# Side-chain changes in a minibinder against a bacterial ATP-binding protein

The target is a bacterial ATP-binding protein, or possibly one domain of it.

Target sequence: MVGPKRSGKTSLLHYLKNITRATPAELRPGQRTDWLLQPERYRWVLVDFQDVRMGNPDRLLRHLLTGLNIPVPSPCNLDTFMDAVSYHLRTPAVILMDEIGAGLASPELDESFWWSLRSLVSHYTGGNLACLLTSHVPPARLADDWGKPSPFFNIFHTLELGPFTEAEARELIASSPRPFAPTDVTWILDQSGHWPCLLQILCQIRLTALEEGQSGDAWREEGLRQIAPFRYLLE

Starting binder sequence: GNYLTIFVAMSPKFSDEMVQIVAAAAFAILADSDVDEVTIFILILSDDDDDDEDKVITITAHYDDDGELHLDESESRRRRRR

All structures and binding effects described here are predicted by computation, and none is measured in a laboratory.

## Candidate 1: Phe7 to Leu

Each candidate alters the template, the best binder so far, which is initially the starting design. Phe7, in the binder's first strand, pairs its backbone with target Leu133 and rests against target Leu133 and Phe156.

With leucine here, predicted binding is about the same, and the template stays. Leu7 keeps those contacts and reaches target Phe152 and Phe153 as the binder shifts. This hydrophobic patch apparently does not require an aromatic partner.

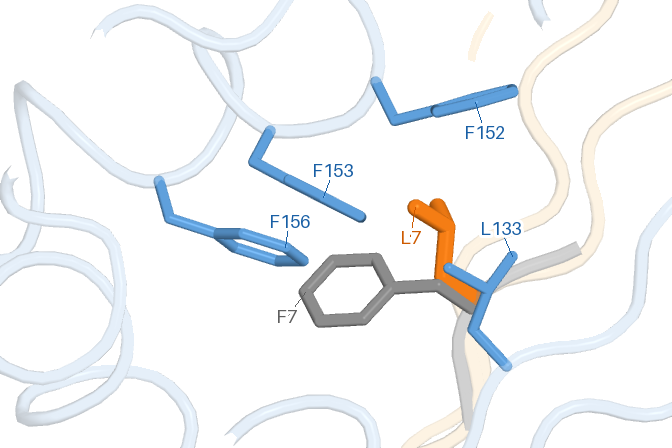
Phe7 to Leu, with the old side chain overlaid in gray, the new one in orange, and target Leu133, Phe152, Phe153 and Phe156 in blue. Here and below, any dashes link polar atoms that lie close in one sampled model; some don't hold up in repeat predictions, and the text doesn't count them.

## Candidate 2: Ile21 to Tyr, Arg81 to Tyr, Arg82 to Ile

Ile21, in the binder's helix, touches target Trp35 and Leu36. In the binder's tail, Arg81 hydrogen-bonds to the backbone of target Leu161, while Arg82 has no lasting partner.

The predicted effect is neutral, so none of the changes is kept. Tyr21 spreads over more of the target and bonds to its Leu16 backbone, but the tail's hydrogen bond disappears. Gains and losses may cancel.

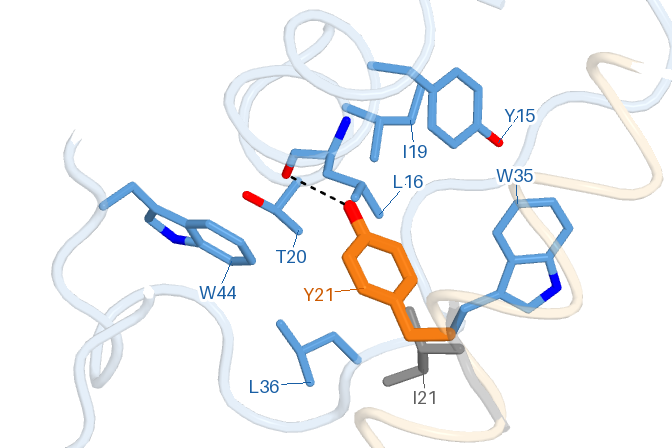
Ile21 to Tyr beside target Leu16, Ile19, Trp35 and Trp44.

## Candidate 3: Ala9 to Leu, Phe14 to Met, Glu73 to Thr

Ala9, in the binder's first strand, pairs its backbone with target Cys131. Phe14, in the helix, lies against target Tyr42, Pro92, Val94 and Asn128 through Ala130. Glu73, in the fourth strand, makes no regular contact.

Predicted binding is stronger, and this becomes the template. Leu9 keeps the pairing and adds target Arg118, Val121 and Leu159. Met14 holds the old partners except Val94, Thr73 remains free, and binder Glu17 gains a salt bridge to target Arg41. Extra nonpolar burial by Leu9 is a plausible cause, but the three contributions cannot be separated.

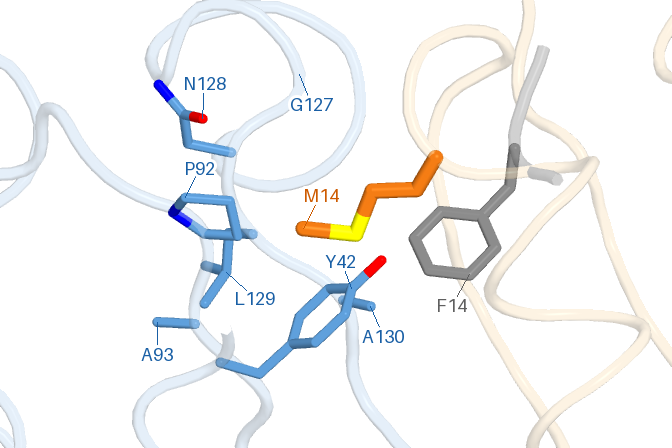
Phe14 to Met among target Tyr42, Pro92, Asn128, Leu129 and Ala130.

## Candidate 4: Leu43 to Phe

Leu43, in the binder's second strand, only grazes target Arg118, Leu159 and Glu160.

Computed binding holds level, and leucine stays. The ring meets target Phe156 and Leu159, but the binder moves and its Met14 leaves target Tyr42 and Pro92. Better local packing may be offset elsewhere.

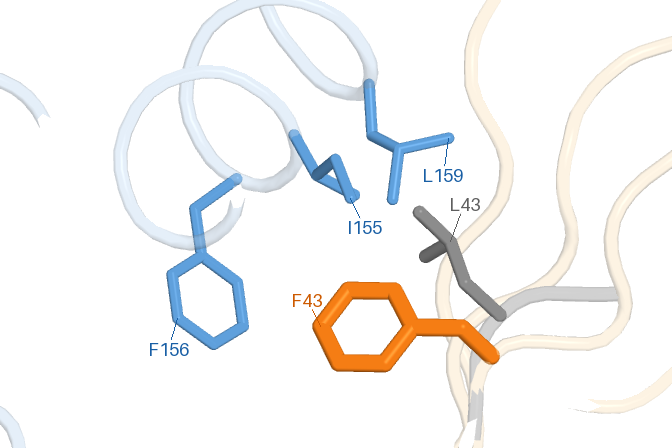
Leu43 to Phe near target Ile155, Phe156 and Leu159.

## Candidate 5: Asp32 to His

Near the end of the binder's helix, Asp32 shares a backbone hydrogen bond with target Arg6.

There is no clear predicted gain or loss, so the template stands. His32 instead leans on target Leu12, Tyr15 and Arg28, apparently trading the bond for packing of similar value.

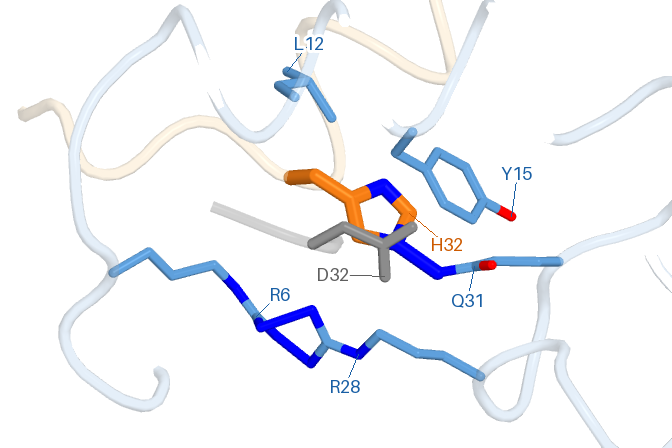
Asp32 to His with target Arg6, Leu12, Tyr15 and Arg28.

## Candidate 6: Ile29 to Leu

Binder Ile29, also in the helix, sits against target Ser11 and Leu12.

Predicted binding hardly moves, and the change is dropped. In a shifted arrangement, Leu29 meets target Leu132 and Thr134. One partly hydrophobic contact seems to substitute for another.

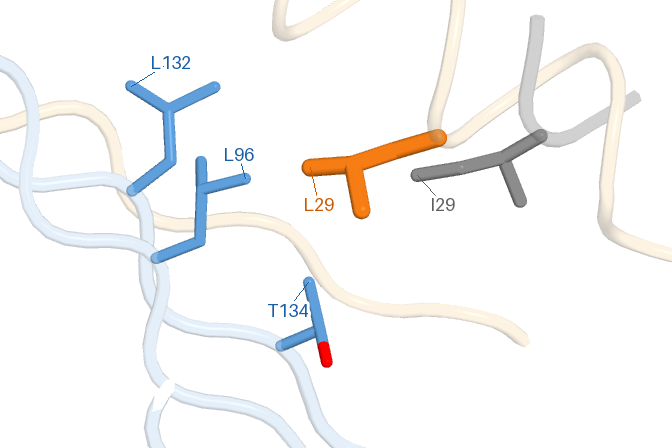
Ile29 to Leu beside target Leu96, Leu132 and Thr134.

## Candidate 7: Phe7 to Tyr, Lys13 to Leu, Arg78 to Thr

Binder Phe7 contacts target Leu133 and Phe156. Lys13, in the helix, bonds to the backbone of target Gly126 and touches Gly127, while binder loop residue Arg78 meets target Leu161 and Gly162.

Together the changes leave computed binding about level, and none carries forward. Tyr7 keeps its contacts and adds target Leu142 and Phe153, but Leu13 loses the hydrogen bond and Thr78 disengages. Tyrosine appears tolerated, though opposing effects could be hidden here.

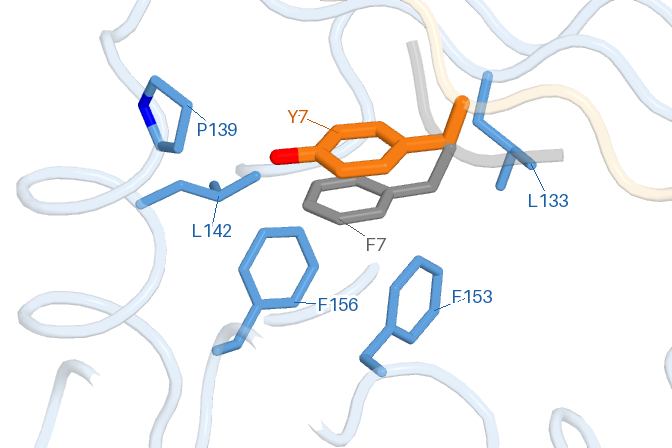
Phe7 to Tyr among target Leu133, Leu142, Phe153 and Phe156.

## Candidate 8: Ile29 to Arg

This change puts a positive charge where the binder's helix meets target Ser11 and Leu12.

The predicted effect is negligible, and isoleucine remains. Arg29 forms a salt bridge with target Asp98 and a hydrogen bond with target His136. These may only repay the lost packing and the cost of stripping water from charged groups.

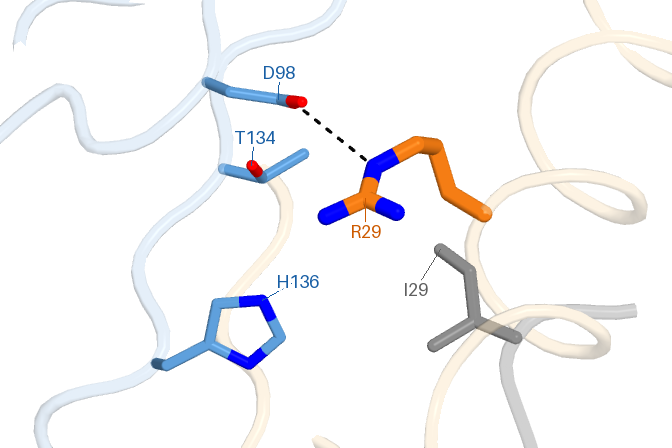
Ile29 to Arg with target Asp98, Thr134 and His136.

## Candidate 9: Ser46 to Asp

Ser46, in a binder loop, brushes target Ser122 and His123.

Computed binding is essentially unchanged, as is the template. Asp46 finds no consistent partner, suggesting that this peripheral position contributes little.

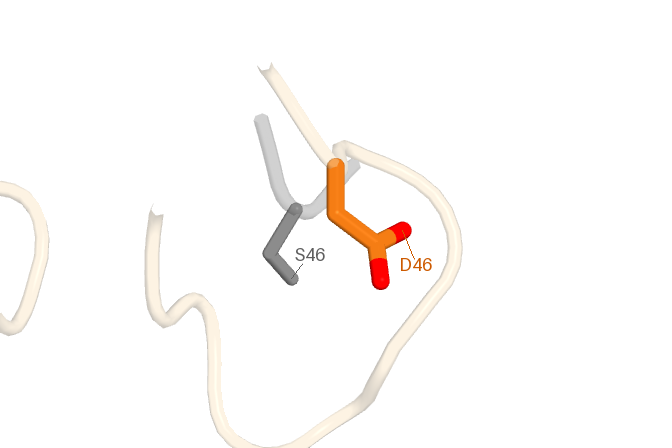
Ser46 to Asp, with no target residue near enough to show.

## Candidate 10: Phe7 to Leu, Ala31 to Glu, Tyr63 to His

Binder Phe7 lies against target Leu133 and Phe156. Ala31, in the helix, skims target Lys5 and Gln31, and Tyr63, in the binder's third strand, has no stable contact.

Predicted binding roughly matches the template, which is retained. Leu7 keeps the backbone pairing, but its side chain moves to target Phe152. Glu31 forms a salt bridge with target Arg32, which may be worth little or may balance the reduced packing.

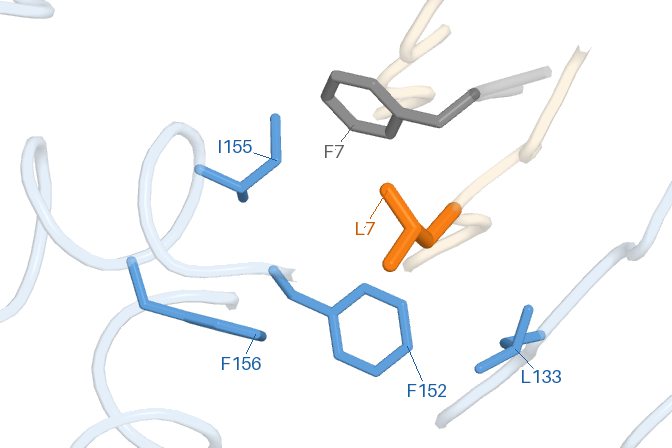
Phe7 to Leu near target Leu133, Phe152, Ile155 and Phe156.

## Candidate 11: Leu4 to Lys, Leu45 to Gln, Arg81 to Tyr

Leu4, in the binder's first strand, lightly contacts target Gly8 and Thr134 through His136. Binder loop residue Leu45 nestles against target Arg118, Val121 and Ser122. Binder Arg81 has no regular partner in this template.

Computed binding goes down, and the changes are discarded. Gln45 exchanges its packing for a hydrogen bond to target Arg118, while Lys4 stays marginal and Tyr81 unengaged. Losing the leucine's nonpolar contact at position 45 is a likely cause, though it is not tested alone. Binder Met14 also loses contacts, but it does so in neutral candidates too.

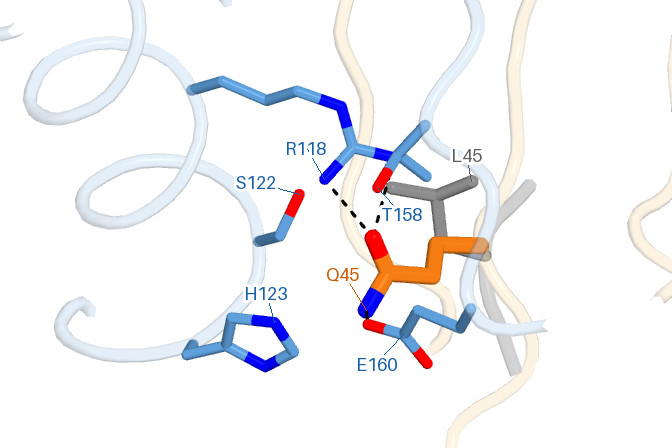
Leu45 to Gln beside target Arg118, Ser122 and His123.

## Candidate 12: Ala28 to Gln

Ala28, in the binder's helix, presents its methyl group to target Tyr15.

The result is a predicted gain, and Gln28 enters the template. It keeps target Tyr15 and reaches Ile19. Along the same helix, Ala24 moves from target Trp35 to Ile19, Ala25 gains target Leu16, and Asp32 gains target Tyr15. Glutamine is polar at its tip but offers carbon surface along its length, which probably helps seat the binder's helix against the target's.

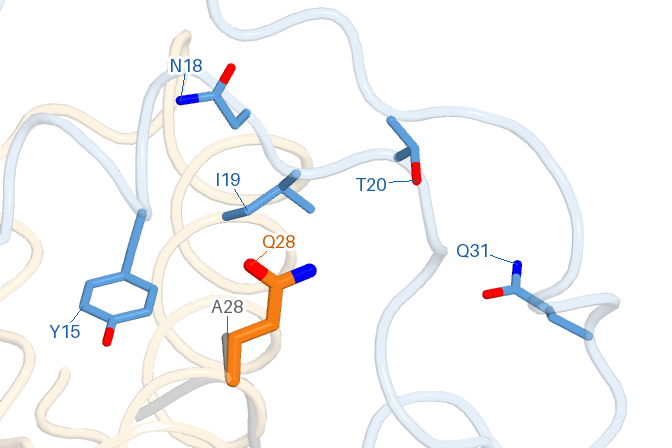
Ala28 to Gln with target Tyr15, Asn18 and Ile19.

## Candidate 13: Ile21 to Leu

In the new template, binder helix residue Ile21 touches target Leu37 and Pro39.

Predicted binding is neither clearly stronger nor weaker, so isoleucine stays. Leu21 meets a broader patch, including target Leu16, Ile19, Trp35 and Trp44, while binder Glu17 loses its salt bridge to target Arg41. As with tyrosine earlier, wider contact here need not mean a better interface overall.

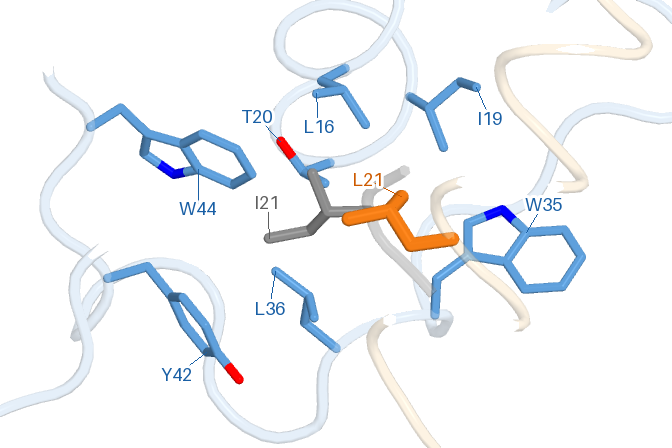
Ile21 to Leu among target Leu16, Ile19, Trp35 and Trp44.

## Candidate 14: Asp34 to Ser

Asp34, in the loop after the binder's helix, pairs its backbone with target Arg6, touches target Ser7 and hydrogen-bonds to the backbone of target Gly8.

The predicted effect is negative, and aspartate is retained. Ser34 only brushes target Arg6 and Ser7, the hydrogen bonds vanish, and the binder shifts. A carboxylate is a good acceptor for backbone NH groups, so the shorter, neutral serine probably cannot anchor this target loop as well.

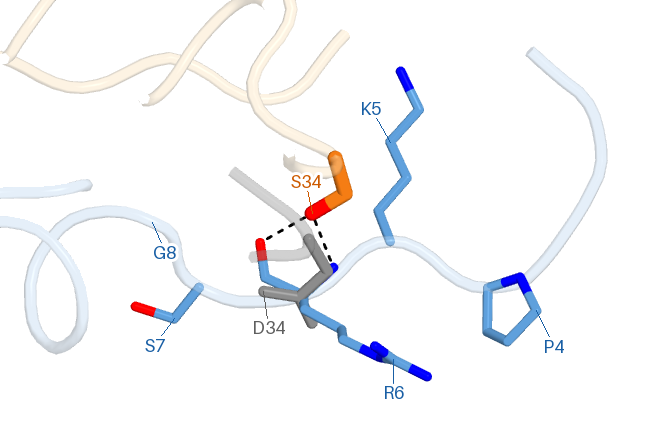
Asp34 to Ser alongside target Pro4 through Gly8.

## Candidate 15: Phe7 to Asn, Gln20 to Met, Ile21 to Leu

Binder Phe7 now sits among target Leu133, Leu142, Phe153, Phe156 and His157. In the binder's helix, Gln20 touches target Leu37, and Ile21 touches target Leu37 and Pro39.

Predicted binding is weaker, leaving the template in place. Asn7 preserves the backbone pairing but contacts only target Leu133 and Phe152. Met20 meets target Trp35, and Leu21 meets target Leu16, Ile19 and Trp44. Since Ile21 to Leu is neutral alone, and position 7 tolerates leucine and tyrosine, a small polar amide in a hydrophobic patch is the likeliest cause. A contribution from Met20 cannot be excluded.

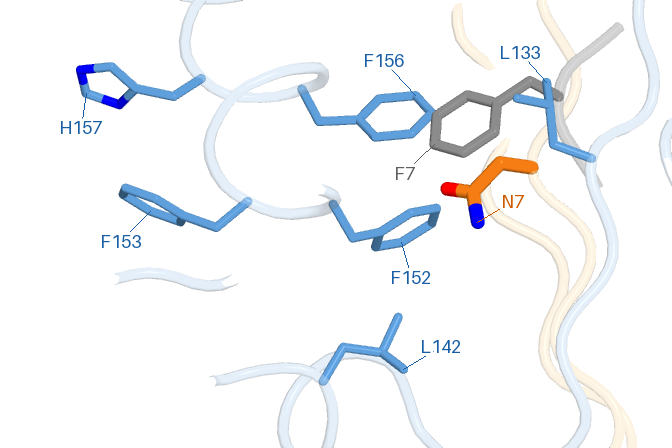
Phe7 to Asn among target Leu133, Leu142, Phe152, Phe153 and Phe156.

## Candidate 16: Lys13 to Glu

Binder Lys13 hydrogen-bonds to target Asn128 and the Gly126 backbone, and lies against target Gly127.

Reversing the charge makes little difference to computed binding, and lysine stays. Glu13 keeps only a glancing contact with target Gly127, while binder Asp16 gains a salt bridge to target Arg28. The lysine's bonds may be dispensable, or the new contacts may compensate.

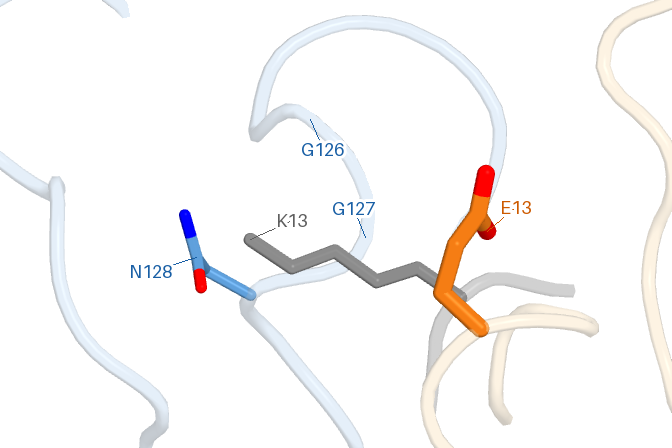
Lys13 to Glu near target Gly126, Gly127 and Asn128.

## Candidate 17: Ala31 to Glu, Asp49 to Pro, Asp72 to Val

Binder Ala31 just reaches target Lys5. Asp49, in a binder loop, and Asp72, in its fourth strand, have no persistent partners.

The predicted effect is neutral, and the changes are not adopted. Glu31 and Pro49 do not engage, while Val72 meets target Ile201, Gln204, Ile205 and Gln226 as the binder repositions. Polar contacts lost by binder Lys13 and Glu17 may offset this new patch.

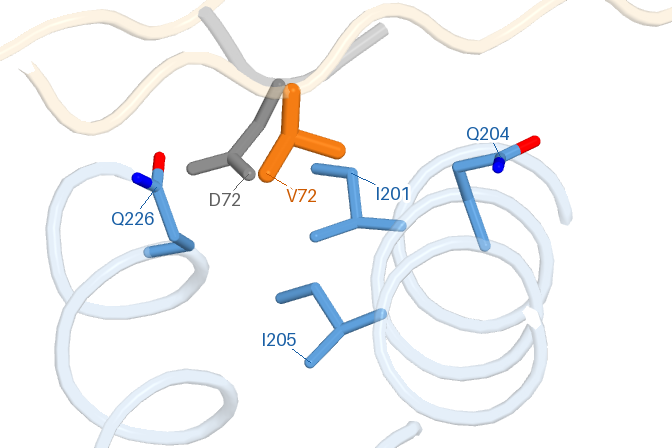
Asp72 to Val with target Ile201, Gln204, Ile205 and Gln226.

## The resulting design and what the predictions favor

Candidate 12 is the best overall, carrying Ala9 to Leu, Phe14 to Met, Ala28 to Gln and Glu73 to Thr. Its predicted binding is far stronger than the starting design's, and its interface is modelled with confidence.

Final binder sequence: GNYLTIFVLMSPKMSDEMVQIVAAAAFQILADSDVDEVTIFILILSDDDDDDEDKVITITAHYDDDGELHLDTSESRRRRRR

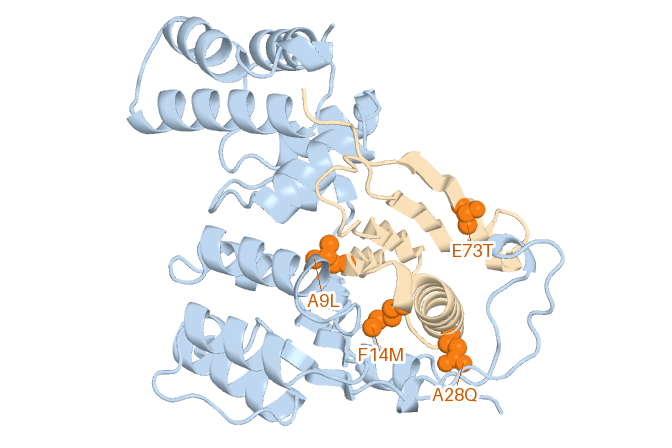
The whole final complex, with the target pale blue, the binder pale orange and the changed side chains as orange spheres.

The predictions favor a binder strand whose positions 5, 7 and 9 pair with the backbone of target Ser135, Leu133 and Cys131. Position 7 suits a large, mostly hydrophobic side chain: phenylalanine, leucine and tyrosine all appear acceptable. Binder Phe41 and Leu43 add contact with target Phe156, and leucines at 9 and 45 cover target Arg118 and Val121. Support for those two leucines, and for Met14, comes only from combined changes.

Along the binder's helix, the predictions favor glutamine over alanine at 28, against target Tyr15 and Ile19, followed by aspartate at loop position 34 to hold target Arg6 through Gly8. Binder positions 13, 21 and 29 are more permissive.

They argue against serine at 34 and, less certainly, against polar amides in place of the hydrophobic residues at 7 and 45. A new salt bridge or a wider contact patch does not by itself promise a predicted gain, particularly when existing contacts are lost in exchange.